Client: An arginine on the target, a NUDIX hydrolase from Chloroflexales, is flanked by aromatic side chains from our starting minibinder.

Target: MTMPDSSDQITPSIFAVGGVIYRCRRRDGKPEILIIKKRNGFWTLPKGRIEPGEHELVALHREMREETGLRVVIIAAGETLIYPIIKGDTLCTKQVHYFLVRAHGGKLRLSKAEKIERARWCTLRVAMERIHNPRLHPVVRWAAHQLGITLPL

Starting binder: QPVEFMDNDEFLKLAKYLKKHFTLEQTVKFFKKHFPDYRFSDILDFIKNNYSPKYAEELKKEYEFQEALQ

How does the rest fit?

Consultant: That is the target's R135, met by the binder's H34, F35 and Y38. The binder's opening loop runs past target F42 and H132, and its helices cover target P84 to I86. All structures here are computed, and each outcome reflects how a prediction model rates the interface, not a measurement.

Client: Step one is L14N, in the binder's first helix. The leucine rests on target P84 and I86.

Consultant: It scores far below the start, with no reliable binding arrangement. A polar amide probably suits this greasy patch poorly.

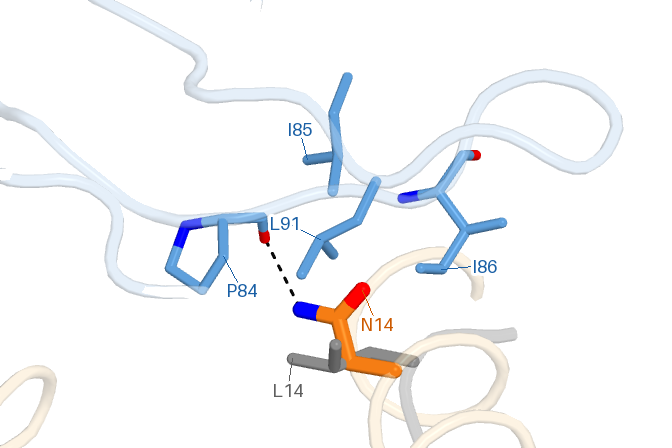
L14N near target P84, I85, I86 and L91, with the old side chain gray, the new orange and the target blue. Dashes in these pictures mark polar contacts in a single prediction; the discussion ignores those that don't recur across predictions.

Client: What about L14Y/H34F? H34 also touches target P84, and hydrogen-bonds to R135 through backbone.

Consultant: Predicted affinity decreases sharply. Y14 bonds to the backbone of target P84 and F34 keeps the R135 link, but the binder shifts and its tip leaves target F42 and H132. Either ring may be too bulky.

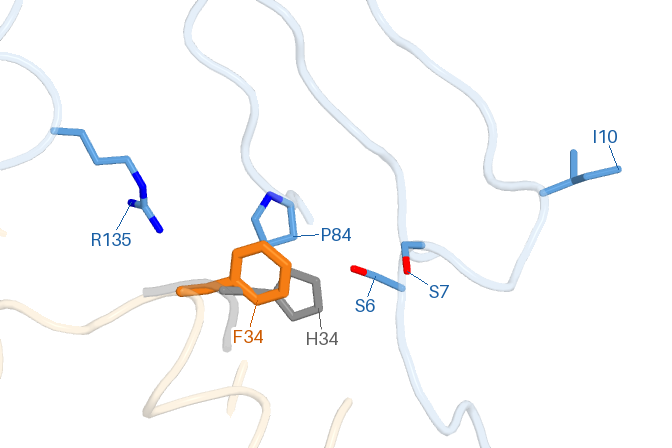
H34F with target S6, P84 and R135.

Client: Next is E4D. The glutamate lies against target F42 and pairs backbone to backbone with H132.

Consultant: This scores above the start and becomes the current lead. D4 keeps both interactions and adds target N133, while binder M6 reaches K47 and Q1 releases H132. The shorter acid may seat the loop more snugly.

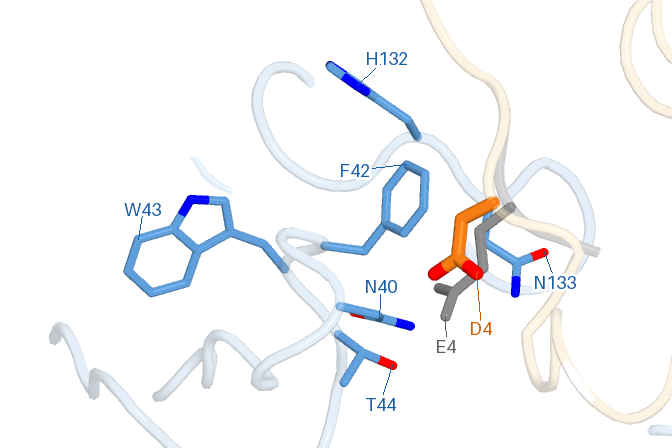
E4D among target F42, H132 and N133.

Client: And D4F/F22Y? D4 holds that loop contact, while F22 has no steady partner.

Consultant: The pair is predicted to weaken binding greatly. Y22 finds target P4, but F4 loses N133 and the backbone pairing with H132. I suspect the ring disturbs the loop.

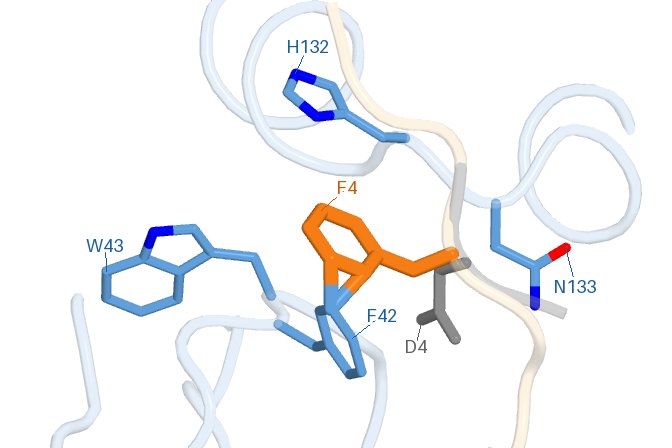
D4F beside target F42, H132 and N133.

Client: D7L/H34M alters a residue with no regular contact and the histidine at target P84 and R135.

Consultant: It scores far below the current lead, and the model cannot place it confidently. Losing the histidine may matter, but neither change is isolated.

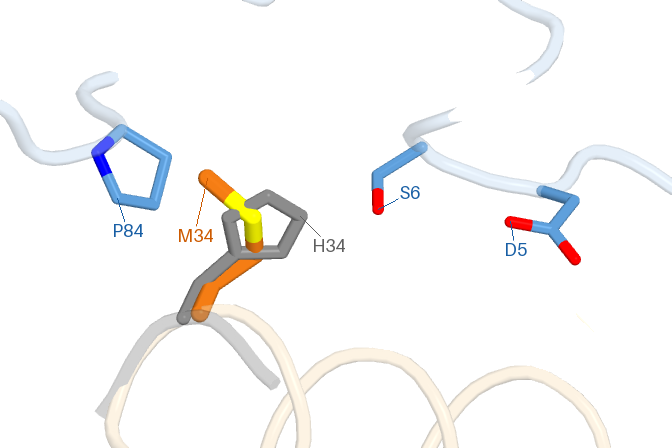
H34M near target D5, S6 and P84.

Client: How about Y17S/Q26L? Y17 covers target I86 and L91, and Q26 now makes no lasting contact.

Consultant: Together they are predicted to destabilize the complex severely, leaving no dependable pose. Serine is probably too small to cover those hydrophobic residues, though L26 could contribute.

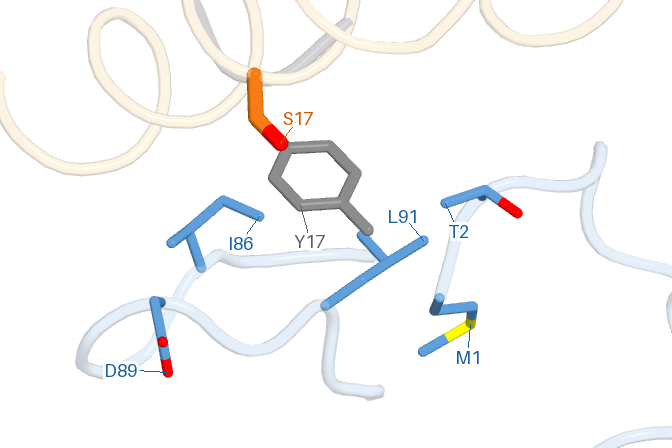
Y17S, overlaid on the earlier design's pose, with target I86, D89 and L91.

Client: H21R/F22Y changes neighbors at the end of the first helix, neither consistently touching the target.

Consultant: Predicted affinity increases, and both enter the current lead. R21 grazes target M1 and D89, while Y22 leans on M3. Attraction to D89 or the extra packing might help, but I cannot divide the credit.

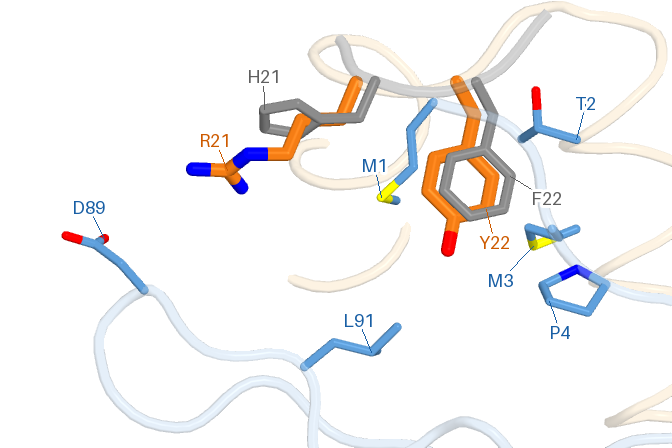
H21R/F22Y near target M1, M3 and D89.

Client: Then Y22I/D37E, with Y22 on target M3 and D37 on P134.

Consultant: This is predicted to strengthen binding, so both carry forward. I22 has no steady partner, but E37 keeps P134 and forms a salt bridge with R135. Binder M6 also gains target L81, and E10 bridges to K94. Glutamate's longer reach is a plausible cause, though it is not tested alone.

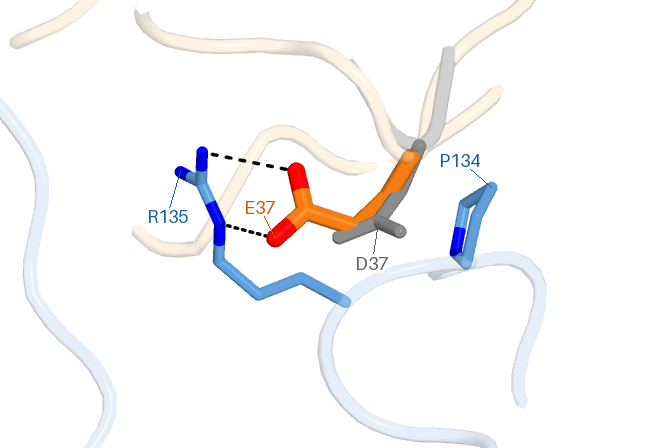
D37E with target P134 and R135.

Client: What of Y17K/F30Y? Y17 sits on target I86 and L91, and F30 on P84.

Consultant: Predicted affinity decreases steeply. Y30 stays on P84, while K17 trades its hydrophobic partners for target M3 and a salt bridge with D89. The bridge to target K94 disappears too. A new charge pair may be poor compensation for the ring.

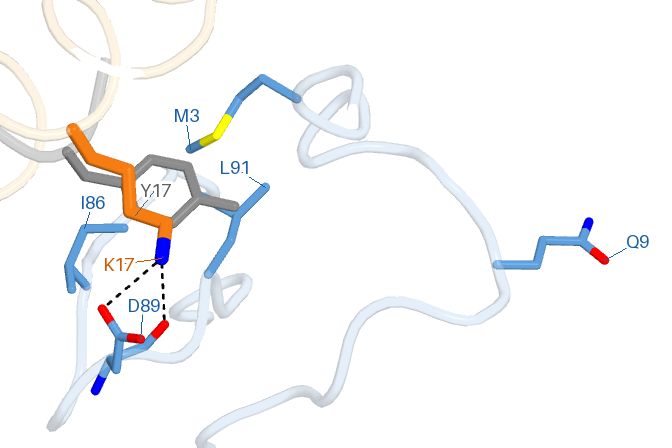
Y17K among target M3, I86, D89 and L91.

Client: Now M6Y. The methionine nestles among target K47, L81, Y83, R135 and L136.

Consultant: It scores below the current lead. Y6 gains N133 and a hydrogen bond to Y98 but loses L81. A flexible chain likely fits this pocket better than a rigid ring.

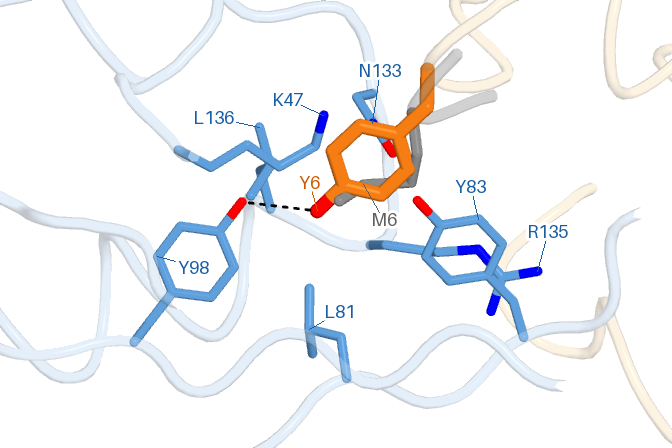
M6Y surrounded by target K47, L81, Y83, Y98 and L136.

Client: And N8L/Y38F? N8 just brushes target F42, while Y38 lies on P134 and R135 and hydrogen-bonds to N133.

Consultant: It is predicted to weaken binding drastically, and no trustworthy pose emerges. Phenylalanine lacks the hydroxyl that likely bonds to N133, though L8 may share the blame.

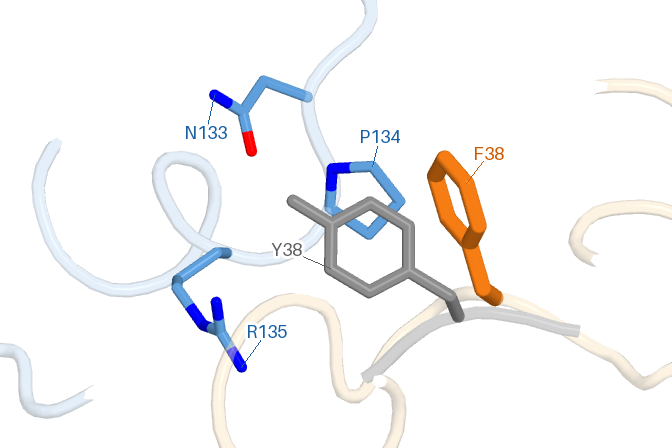
Y38F, superimposed on the earlier design's pose, with target N133, P134 and R135.

Client: Take D4L/F35L. D4 touches target F42 and now has backbone bonds to both H132 and N133. F35 contacts P84 and R135.

Consultant: That scores far below the current lead. L4 loses the bonds, L35 loses R135, and binder M6 slips off target K47 and L81. Both changes could plausibly loosen the interface.

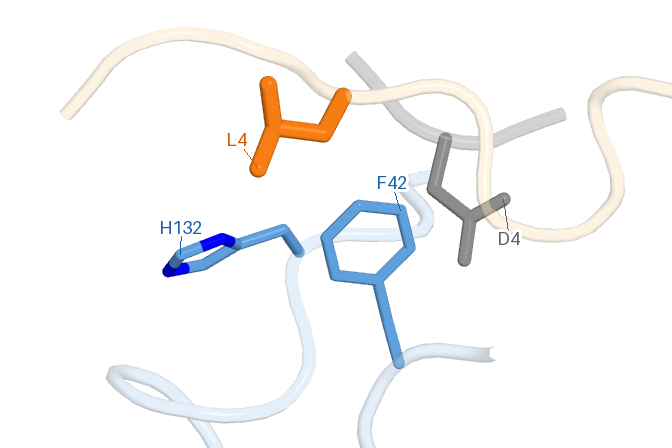
D4L beside target F42 and H132, with the old binder laid onto the new pose.

Client: Does Y17L work, replacing the ring over target I86 and L91 with another hydrophobic group?

Consultant: Predicted affinity decreases greatly. L17 keeps I86 but misses L91, and binder M6 and E10 lose contacts too. This isolated change suggests that greasiness is not enough, and the ring's size and shape matter.

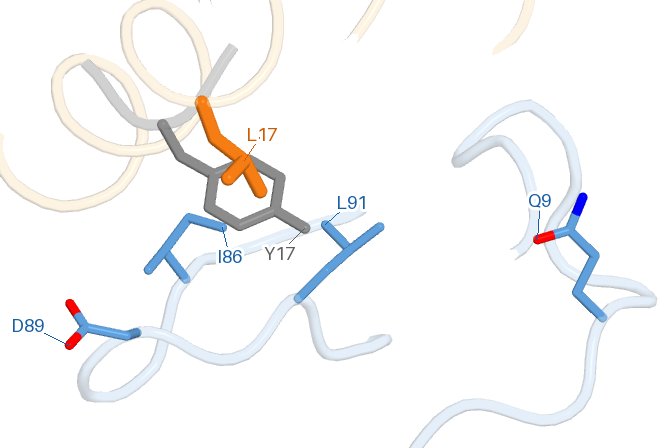
Y17L near target I86, D89 and L91.

Client: D4E/M6Q restores glutamate beside target H132 and N133 and puts an amide in the pocket by L81 and Y83.

Consultant: It is predicted to destabilize the complex. E4 keeps the H132 pairing but loses N133, and Q6 retains only Y83. Reduced packing at either position could explain it.

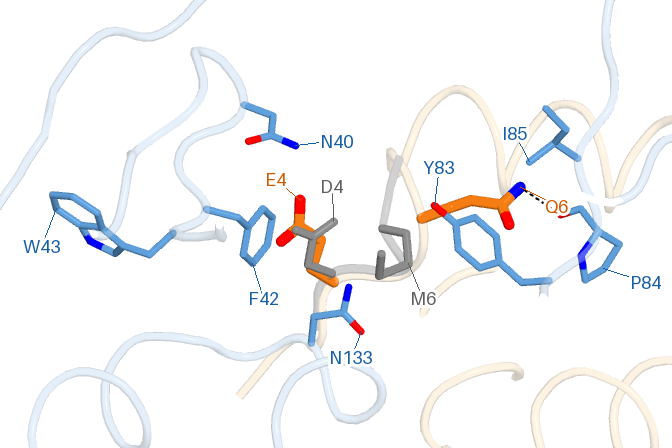
D4E/M6Q with target F42, Y83 and N133.

Client: What about D4Q/E10P? Alongside the aspartate at target H132 and N133, it replaces a glutamate that touches I85 and bridges to K94.

Consultant: The pair scores far below the current lead. Q4 keeps the H132 bond but not the one to N133. P10 still touches I85, but it cannot form a salt bridge and may distort the helix.

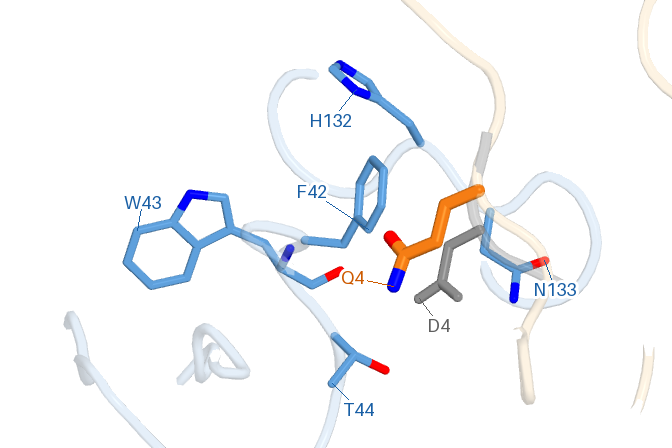
D4Q among target F42, H132 and N133.

Client: M6E/F30H changes the pocket methionine and the ring on target P84.

Consultant: This is predicted to weaken binding. E6 bridges to target K47 and hydrogen-bonds to T44 and N133, while H30 touches P84 and M3. Those polar gains may not repay the lost packing on L81, Y83 and L136.

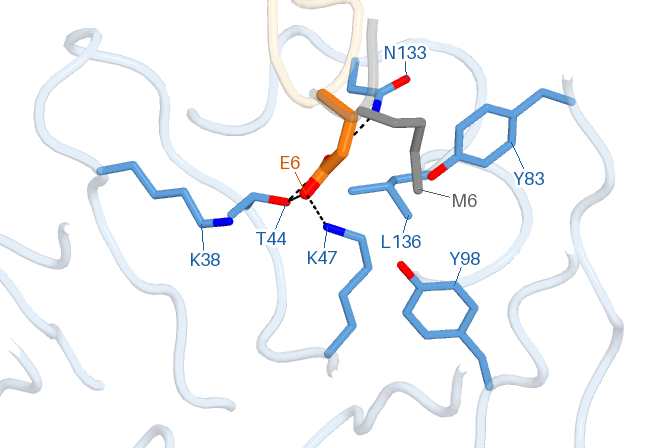
M6E with target T44, K47, Y83, N133 and L136.

Client: And V3M/D4E? V3 only skims target F42, H132 and P134, next to D4 and its backbone bonds.

Consultant: Predicted affinity decreases substantially. Binder M3 settles on target P134, but E4 has neither backbone bond. Glutamate paired with H132 in other designs, so the methionine may help displace the loop.

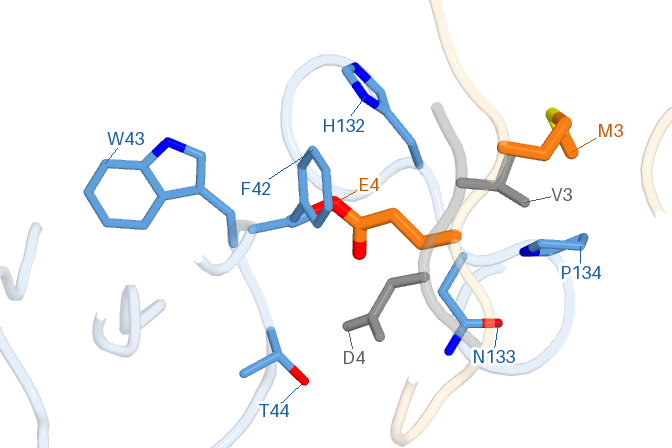
V3M/D4E near target F42, H132, N133 and P134.

Client: E10D shortens the acid that meets target I85 and K94.

Consultant: It scores below the current lead. D10 only grazes I85 and I86, and the salt bridge is gone. With the charge unchanged, reach is the likely issue.

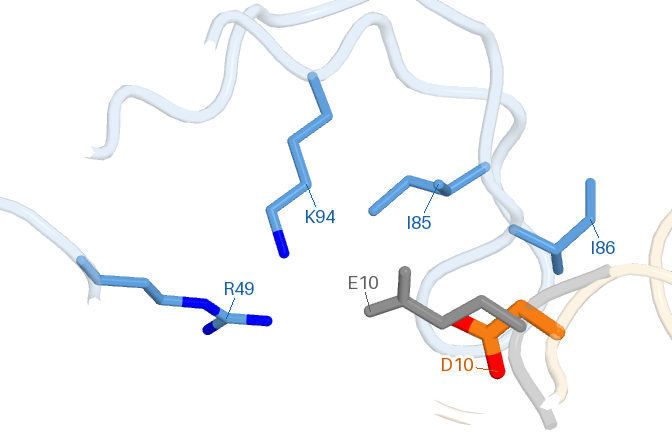
E10D near target I85, I86 and K94.

Client: Consider M6Q/F31Y. M6 fills its pocket, while F31 has no stable target contact.

Consultant: The combination is predicted to destabilize the complex. Y31 also stays clear of the target. Q6 keeps K47 and Y83 and hydrogen-bonds to Y98 and N133, but loses L81, R135 and L136. Again, polar bonds seem a poor trade for methionine's packing.

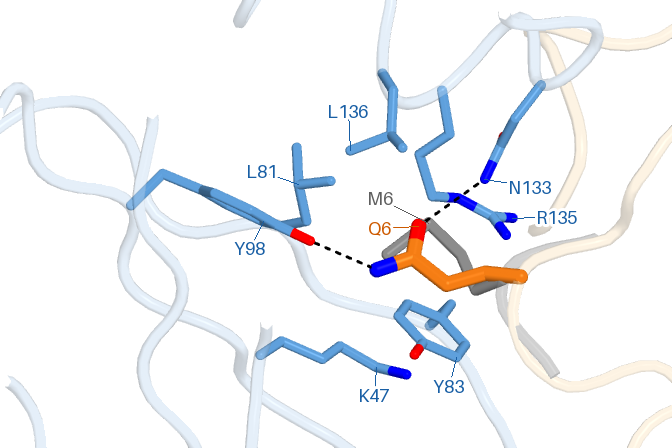
M6Q among target K47, Y83, Y98 and N133.

Client: Which design comes out best overall?

Consultant: The one from step eight, carrying E4D/H21R/F22I/D37E. It scores far above the start, and its interface is confidently predicted.

Final binder: QPVDFMDNDEFLKLAKYLKKRITLEQTVKFFKKHFPEYRFSDILDFIKNNYSPKYAEELKKEYEFQEALQ

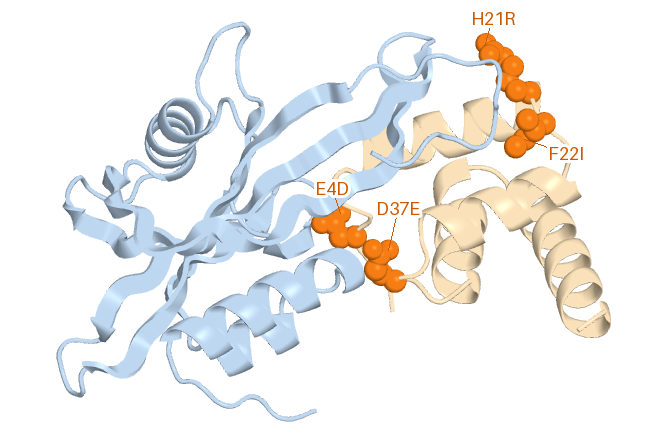
The final complex, with the target pale blue, the binder pale orange and side chains that differ from the start as orange spheres.

Client: So what does this target want from a binder?

Consultant: The predictions favor a short acid at binder position 4, with backbone bonds to target H132 and N133, and a flexible hydrophobic methionine at 6, against L81, Y83 and L136. They favor glutamate at 10 to reach target K94, leucine at 14 on P84 and I86, and tyrosine at 17 spanning I86 and L91.

Around target P84 and R135, the best design keeps F30, H34, F35 and Y38 and adds E37 for a salt bridge, although evidence for these comes from paired changes. Position 22 needs no steady contact. The predictions argue against bulk at 4, polar replacements at 6 and 14, shortening the acid at 10, and removing the ring at 17, especially where a new hydrogen bond or salt bridge costs hydrophobic packing.